# Nanobody designs against an SCP domain-containing protein from Peronosporaceae

Target sequence: MQPNNYLASMLERVNQERATKNLPPLRMHSKLQAAAQRQADDMAANNFMGHTGSDGSKMTQRAADAGFSGGAVAENVAAGQKDVNAVVESWMKSPGHRRNILGNYTVFGAAYAFNRSSRYKHSWSQMFGRGGNDDIDDENEIPWTSTGHDFSPESTDENSTSDSDSIRQQRHDEGRTVREVTCTGCWCFGARLKILGF

Starting nanobody (the binder), numbered sequentially like the target: QVQLQESGGGLVQAGGSLRLSCAASGRTFRNYSIGWYRQAPGKERELVATITRDGGTYYADSVRGRFTIARDNAKNTVYLQMNSLNPEDTAVYYCNALYYSGRSYDYEQYWGQGTQVTVSS

Predicted structure:
Amino acid sequence: MQPNNYLASMLERVNQERATKNLPPLRMHSKLQAAAQRQADDMAANNFMGHTGSDGSKMTQRAADAGFSGGAVAENVAAGQKDVNAVVESWMKSPGHRRNILGNYTVFGAAYAFNRSSRYKHSWSQMFGRGGNDDIDDENEIPWTSTGHDFSPESTDENSTSDSDSIRQQRHDEGRTVREVTCTGCWCFGARLKILGF
Amino acid sequence: QVQLQESGGGLVQAGGSLRLSCAASGRTFRNYSIGWYRQAPGKERELVATITRDGGTYYADSVRGRFTIARDNAKNTVYLQMNSLNPEDTAVYYCNALYYSGRSYDYEQYWGQGTQVTVSS
Repeated sequence: MQPNNYLASMLERVNQERATKNLPPLRMHSKLQAAAQRQADDMAANNFMGHTGSDGSKMTQRAADAGFSGGAVAENVAAGQKDVNAVVESWMKSPGHRRNILGNYTVFGAAYAFNRSSRYKHSWSQMFGRGGNDDIDDENEIPWTSTGHDFSPESTDENSTSDSDSIRQQRHDEGRTVREVTCTGCWCFGARLKILGF
Repeated sequence: QVQLQESGGGLVQAGGSLRLSCAASGRTFRNYSIGWYRQAPGKERELVATITRDGGTYYADSVRGRFTIARDNAKNTVYLQMNSLNPEDTAVYYCNALYYSGRSYDYEQYWGQGTQVTVSS
């Protein structure tokens, strides 16, 4: 479905955009990746796009549930784009989403999920965080080789004789993006950052 | 430590071509993500083209179809083939490398010194 290493490609593309502003590269954080995957999976399985999970969860709750102990978090979501370059291009053309990608963050997570029966088919999520360096776990927990999750009902019929069905991709749904920024463990105004356990 | 050296810049007539090279030393090239950036006088630095470790490419809209990025891992070199040049392509071109080991927290950024490209009308 997706090429191998979509997580590595996503991190590289984000860091290439950050280089235009001479910003430090972000590091992948296993807990933010898990929080992003929860939202991408939820959007694909339950056919929606947004920052509120089907269980009512917000990004800060999802980050906390995954065990992220850092301060400020932000989230980008999108649906419909079929690969990393397409989704990053869409986010960079949106001022709010671009502000998250170029924001004052240190760590990152991203996710992809697919459902051929959903409205947009492709679901993307990014999580950005500041701090949490003390709880960066083993990078071995990051699923670098994953092709994302597939929630499509009913697999392609093994008896199908139509190779053109697998080659003729449905037209991509109209891509949509939604931006949200929320502070976790910080004050959004008059900023108090929760870095290094204070 | 990684050193990056750009070459291939110069003066060219509109409609002409140039090929820029970015050579890396000090480390195996295969773990690098390479980008070409440019900065014209009085303007912000902008992304021109990138190539990931796995060979995926990206081009800014302003150069798509005219520029081609390619990598030669055996020579630790990335090339930017620039065709159909116009005066708006005049800038200092920079190579940027992001090094990533895959199993560490180290994700390092290196810049070259830049090479001037001037396109006359």

All structures and outcomes were computed rather than measured, with each effect judged by comparing predicted interfaces.

## CDR3 and CDR2 at the target's helices

The first design, with leucine in place of Tyr100 and glycine in place of Tyr107 in CDR3, came out ahead in the prediction. Tyr100 had rested on target Trp144, and Tyr107 on target Leu11, Asn15 and Pro25. Leu100 now lay against the helix at Leu11 and Glu12, while Gly107 only grazed Pro25. Removing the ring at 107 may have made room for leucine's hydrophobic side chain. This design became the template.

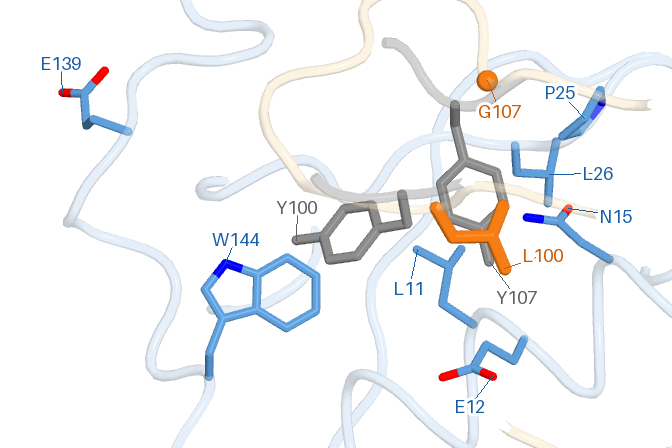
Leucine in place of Tyr100 and glycine in place of Tyr107 near target Leu11, Glu12, Pro25 and Trp144, with old side chains gray, new ones orange and target residues blue. In every panel, a dashed line is a polar contact in that particular model; some don't hold up in repeat predictions, and the text doesn't count them.

Leucine in place of Tyr58 in CDR2, with tyrosine in place of Leu100, made a much poorer predicted binder. Tyr58 had spanned target Arg13, Asn85 and Glu89, but the smaller leucine reached only Arg13. Tyr100 gave up target Leu11 and Glu12 and just brushed Ala8.

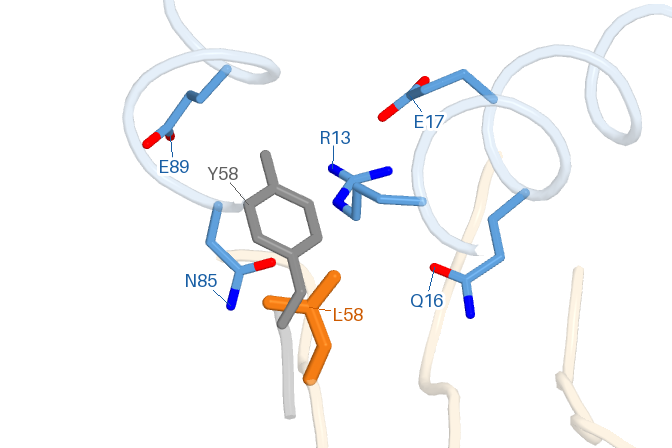
Leucine in place of Tyr58, with target Arg13, Asn85 and Glu89.

With tyrosine in place of Thr52 in CDR2 and lysine in place of Asn96 in CDR3, the nanobody was far less likely to bind, by the model. Thr52 had sat against target Glu12, and Asn96 at the edge of Ala19. The larger side chains may have crowded the helix, but the model found no reliable placement to show this.

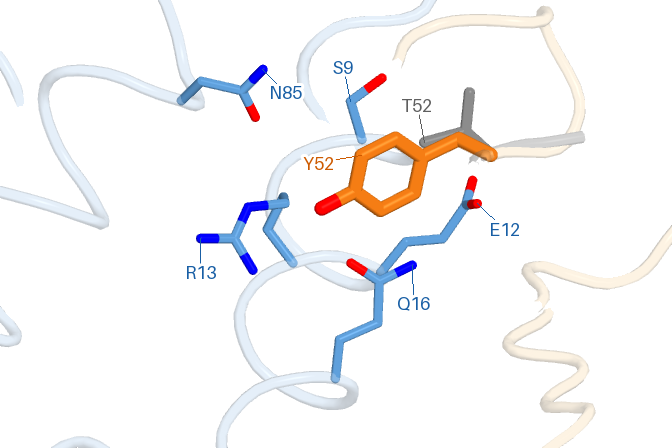
Tyrosine in place of Thr52, laid onto the template's pose near target Glu12, Arg13 and Gln16.

## CDR3 and the target's loops

Lysine in place of Arg103 and tryptophan in place of Gln109 were together predicted to boost binding. Arg103 had lacked a steady partner, whereas Lys103 formed a salt bridge with target Glu141. Gln109 had only skimmed the target, but tryptophan's broad ring covered Asn15, Ala19, Leu23 and Pro25, where helix meets loop. Binder Ser104 also gained a backbone hydrogen bond with target Met28, and binder Tyr105 picked up target Ala8 and Trp144. Both replacements passed into the new template.

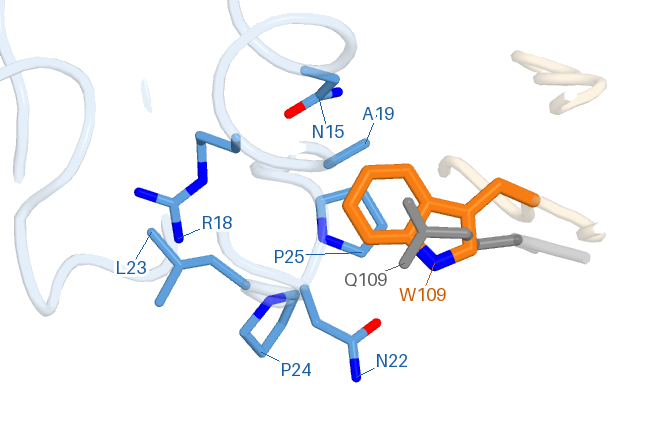
Tryptophan in place of Gln109, with target Asn15, Ala19, Leu23 and Pro25.

A design carrying isoleucine in place of Leu100 and methionine in place of Ser104 came out behind in the prediction. Isoleucine, which branches closer to the backbone, kept target Glu12 and Trp144 but missed Leu11. Met104 traded the bond to target Met28 for a glancing contact with Arg27, and binder Asp106 lost its salt bridge to that arginine.

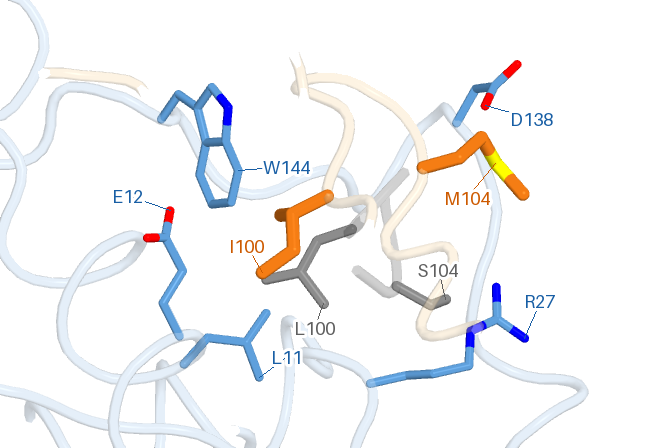
Methionine in place of Ser104 and isoleucine in place of Leu100, with the template laid onto the new pose near target Leu11, Arg27 and Trp144.

## Side chains facing Glu12, Arg13 and Pro25 of the target

Phenylalanine in place of Tyr58 and tyrosine in place of Gly107 were predicted to diminish binding. Phe58 kept the same three target partners without the hydroxyl. Tyr107 added contacts with target Leu11, Pro25 and Arg27, but binder Ser104 lost its bond to target Met28, so the extra bulk may have shifted CDR3.

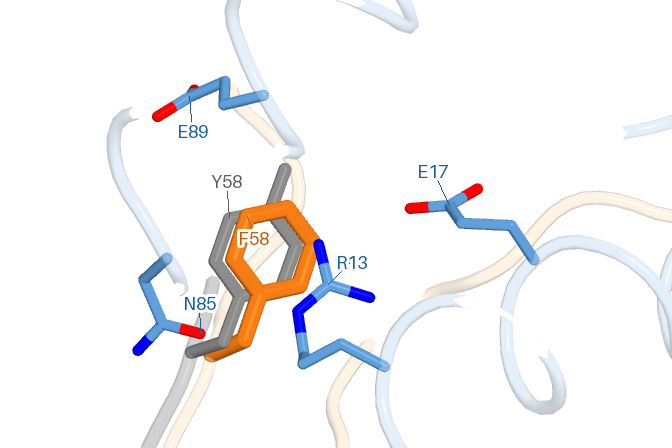
Phenylalanine in place of Tyr58, with target Arg13, Asn85 and Glu89.

Threonine in place of Ser33 in CDR1, combined with arginine in place of Gly107, fell far behind in the prediction. Thr33 kept the hydrogen bond to target Glu12 but no longer nestled against it. Arg107 put a positive charge near target Arg27, a likely repulsion. Despite some new hydrogen bonds, binder Thr57, Asp61 and Ser104 lost their links to target Asn85, Lys93 and Met28, respectively.

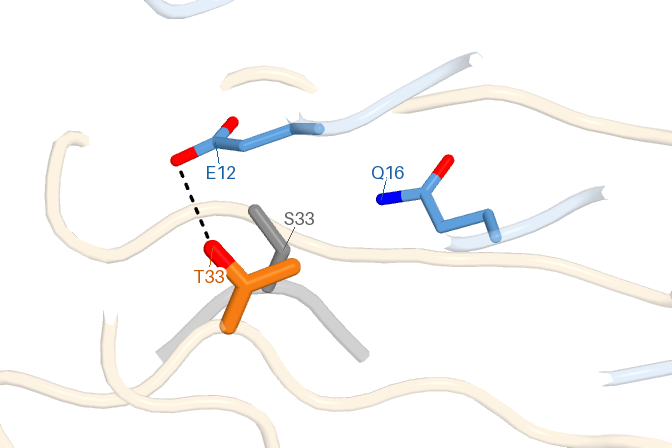
Threonine in place of Ser33, with target Glu12 and Gln16.

Phenylalanine in place of Tyr58, this time with lysine in place of Gly102 in CDR3, gave a poorer predicted binder. Phe58 again held its contacts. Lys102 leaned on target Trp144, which glycine had hardly reached, but binder Leu100 left target Leu11 and the bond to target Met28 disappeared. The loop may have needed glycine's flexibility, though the missing hydroxyl at 58 could also have mattered.

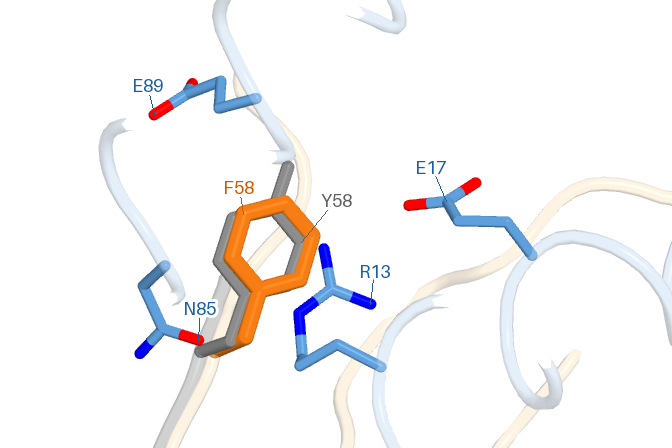
Phenylalanine in place of Tyr58, beside target Arg13, Glu17, Asn85 and Glu89.

Glycine in place of Ser104 and threonine in place of Trp109 left predicted binding about the same, and the template was kept. Gly104 made a backbone hydrogen bond to target Glu139 instead of Met28. Thr109 retained only Pro25 of tryptophan's four target partners, and binder Tyr105 slipped off target Ala8 and Trp144. Binder Asp54 regained a hydrogen bond to target Asn5, but the contacts did not fully explain why the losses were tolerated.

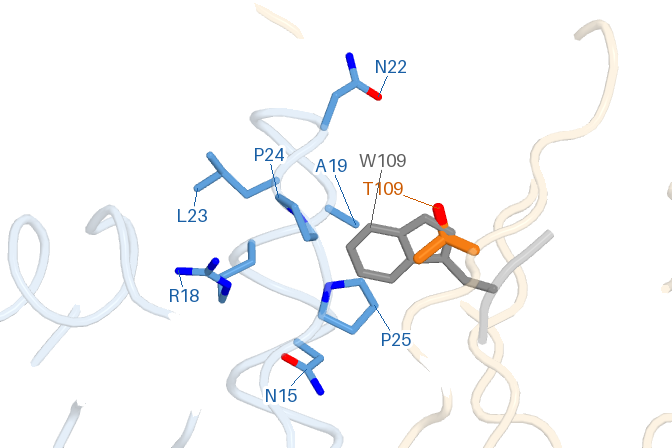
Threonine in place of Trp109, with target Asn15, Ala19, Leu23 and Pro25.

## CDR3 around Leu11 and Trp144 of the target

Proline in place of Leu100 and tyrosine in place of Gly107 were predicted to diminish binding sharply. Proline, short and restrictive to the backbone, held none of leucine's contacts. Tyr107 moved onto target Leu11, Glu12 and Pro25 and hydrogen-bonded to Glu12, which apparently did not compensate. The bond to target Met28 was again lost.

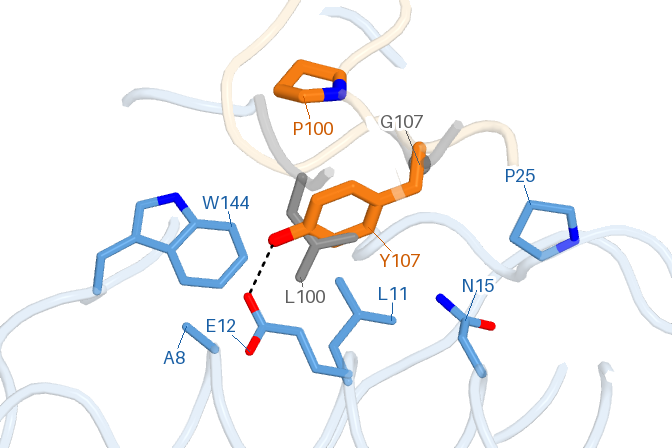
Proline in place of Leu100 and tyrosine in place of Gly107, with target Leu11, Glu12, Pro25 and Trp144.

By the model, a design with phenylalanine in place of Leu98 and lysine in place of Gly102 was much less likely to bind. Phe98 added target Asn15 to leucine's contact with Glu12, while Lys102 only brushed target Glu141 and Trp144. Binder Leu100, Ser104 and Tyr105 lost target Glu12, Met28 and Ala8, respectively, suggesting that the larger residues unsettled their neighbors.

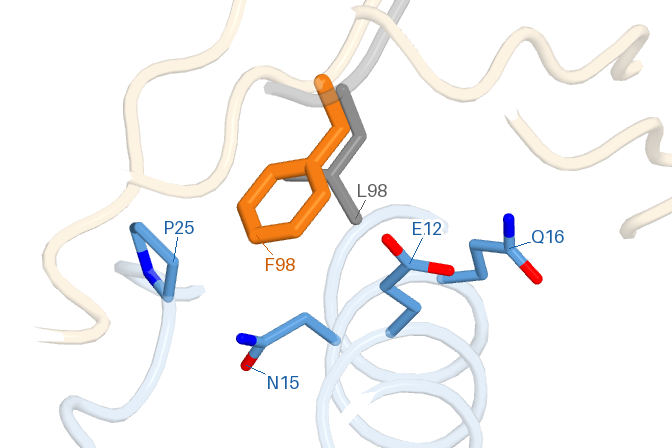
Phenylalanine in place of Leu98, with target Glu12, Asn15 and Gln16.

Tyrosine in place of Arg53 in CDR2 and alanine in place of Tyr105 produced a far poorer predicted binder. Arg53 had been only lightly in contact with target Glu12. Tyr105 had filled a hydrophobic patch of target Leu7, Ala8, Leu11, Met28 and Trp144 and hydrogen-bonded to the backbone of Pro143. Alanine's methyl group was presumably too small for this role, although the new complex was too uncertain to interpret.

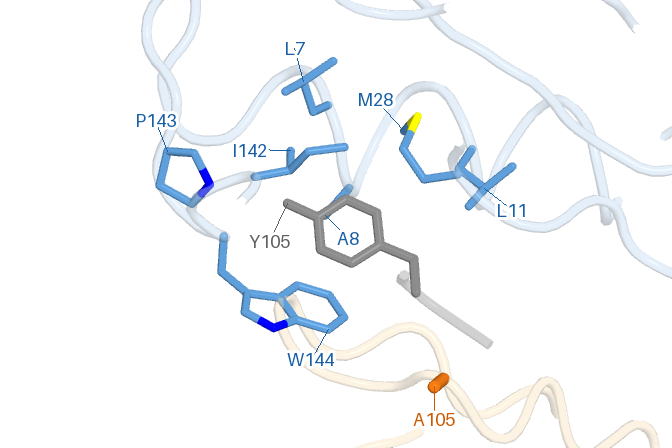
Alanine in place of Tyr105, laid onto the template's pose near target Leu7, Leu11, Met28 and Trp144.

Glycine in place of Arg53, together with alanine in place of Leu100, came out far behind in the prediction. No dependable binding position emerged. Losing leucine's cover of target Leu11, Glu12 and Trp144 was a plausible cause, but the loss of arginine's charge near Glu12 could not be excluded.

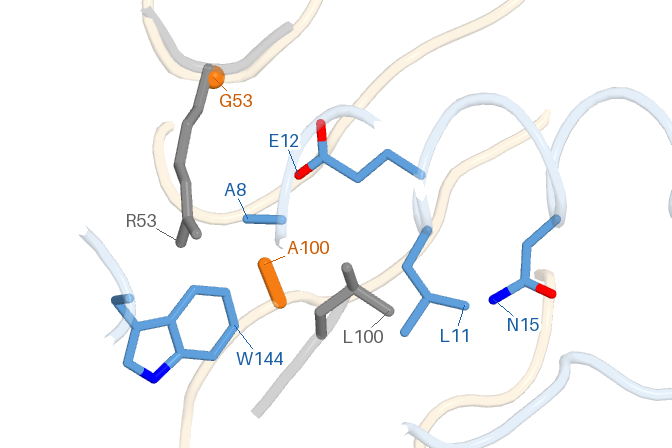
Alanine in place of Leu100 and glycine in place of Arg53, laid onto the template's pose near target Leu11, Glu12 and Trp144.

With alanine in place of Ser101 and serine in place of Tyr105, the nanobody was a poorer predicted binder. Ala101 gave up only a faint contact with target Trp144. The small, polar Ser105 left the hydrophobic patch and merely grazed target Arg27, probably the greater loss, and the bond to target Met28 went too.

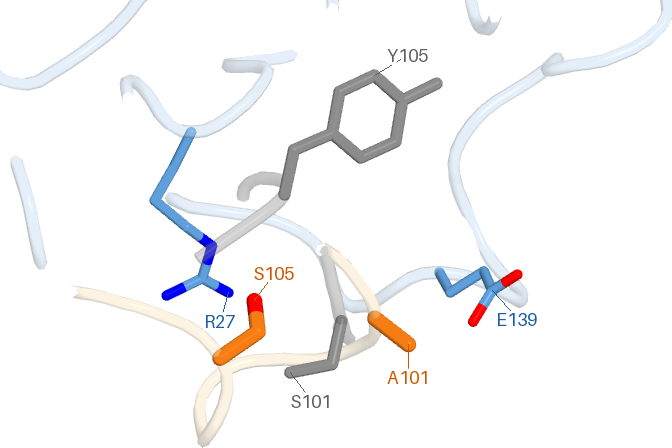
Serine in place of Tyr105 and alanine in place of Ser101, with the template laid onto the new pose near target Arg27 and Glu139.

## Aromatic positions in CDR2 and CDR3

Valine in place of Tyr58 and isoleucine in place of Ser101 were predicted to diminish binding greatly. The nanobody docked differently, with Val58 on target Gln16, Glu17 and Thr20, and Ile101 on target Leu11 and Glu12. Valine may have been too short to bridge the target's Arg13, Asn85 and Glu89 as tyrosine had.

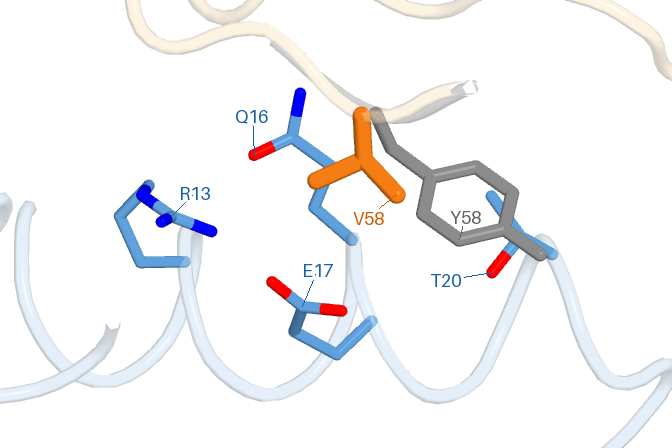
Valine in place of Tyr58, with the template laid onto the new pose near target Gln16, Glu17 and Thr20.

Leucine in place of Tyr105 and glutamate in place of Trp109 made the design far less likely to bind, by the model, which could not place it with confidence. Leucine lacked the ring and hydroxyl that had served the patch by target Trp144. Glutamate would have brought a charge to the largely nonpolar target residues Ala19, Leu23 and Pro25. Either could have contributed.

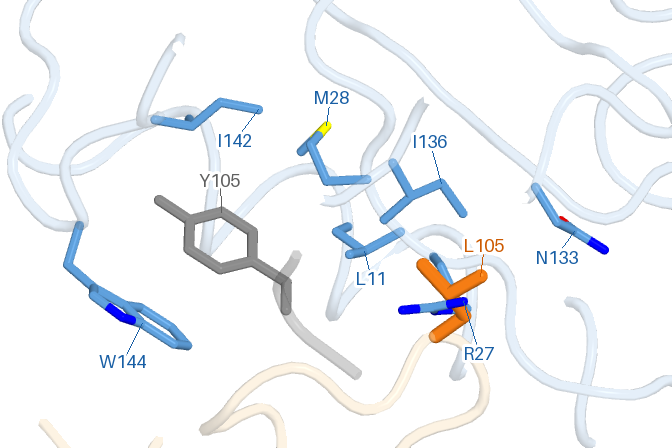
Leucine in place of Tyr105, laid onto the template's pose near target Leu11, Met28 and Trp144.

## The interface as a whole

The best design was the fourth, carrying Leu100, Lys103, Gly107 and Trp109. It was a far better predicted binder than the starting nanobody, with a confidently modelled interface.

Its sequence: QVQLQESGGGLVQAGGSLRLSCAASGRTFRNYSIGWYRQAPGKERELVATITRDGGTYYADSVRGRFTIARDNAKNTVYLQMNSLNPEDTAVYYCNALYLSGKSYDGEWYWGQGTQVTVSS

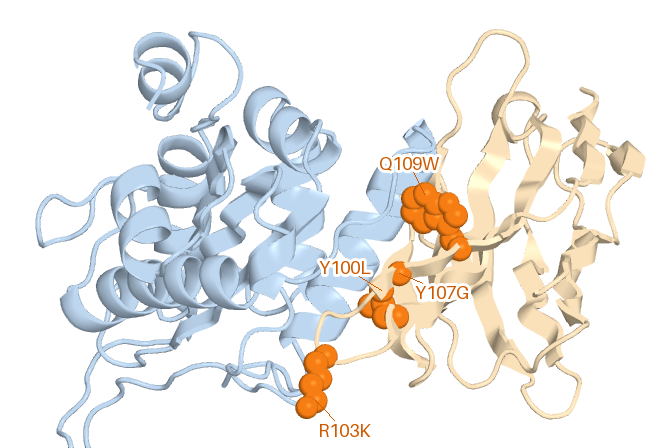
The final complex, with the target pale blue, the binder pale orange and the side chains that differ from the start as orange spheres.

Because replacements came in pairs, individual preferences remained inferences. The predictions favored two CDR3 anchors around target Leu11 and Trp144: leucine at binder position 100 and tyrosine at 105. They also favored tyrosine at 58, across target Arg13, Asn85 and Glu89, and glycine at 102 and 107. Tryptophan at 109 covered target Ala19, Leu23 and Pro25, although threonine was tolerated there alongside Gly104.

Polar contacts completed the favored interface. Binder Ser33 hydrogen-bonded to target Glu12, and Lys103 and Asp106 paired with target Glu141 and Arg27. In the framework, binder Glu44, Asp61 and Arg64 formed salt bridges with target Lys21, Lys93 and Glu89, while Tyr37 rested on target Ala19 and Thr20. These framework positions were never varied.

The predictions disfavored designs that shrank the side chains at binder positions 58, 100 or 105 from the best design's, added bulk at 52, 96, 98, 102 or 107, or placed a positive charge beside target Arg27.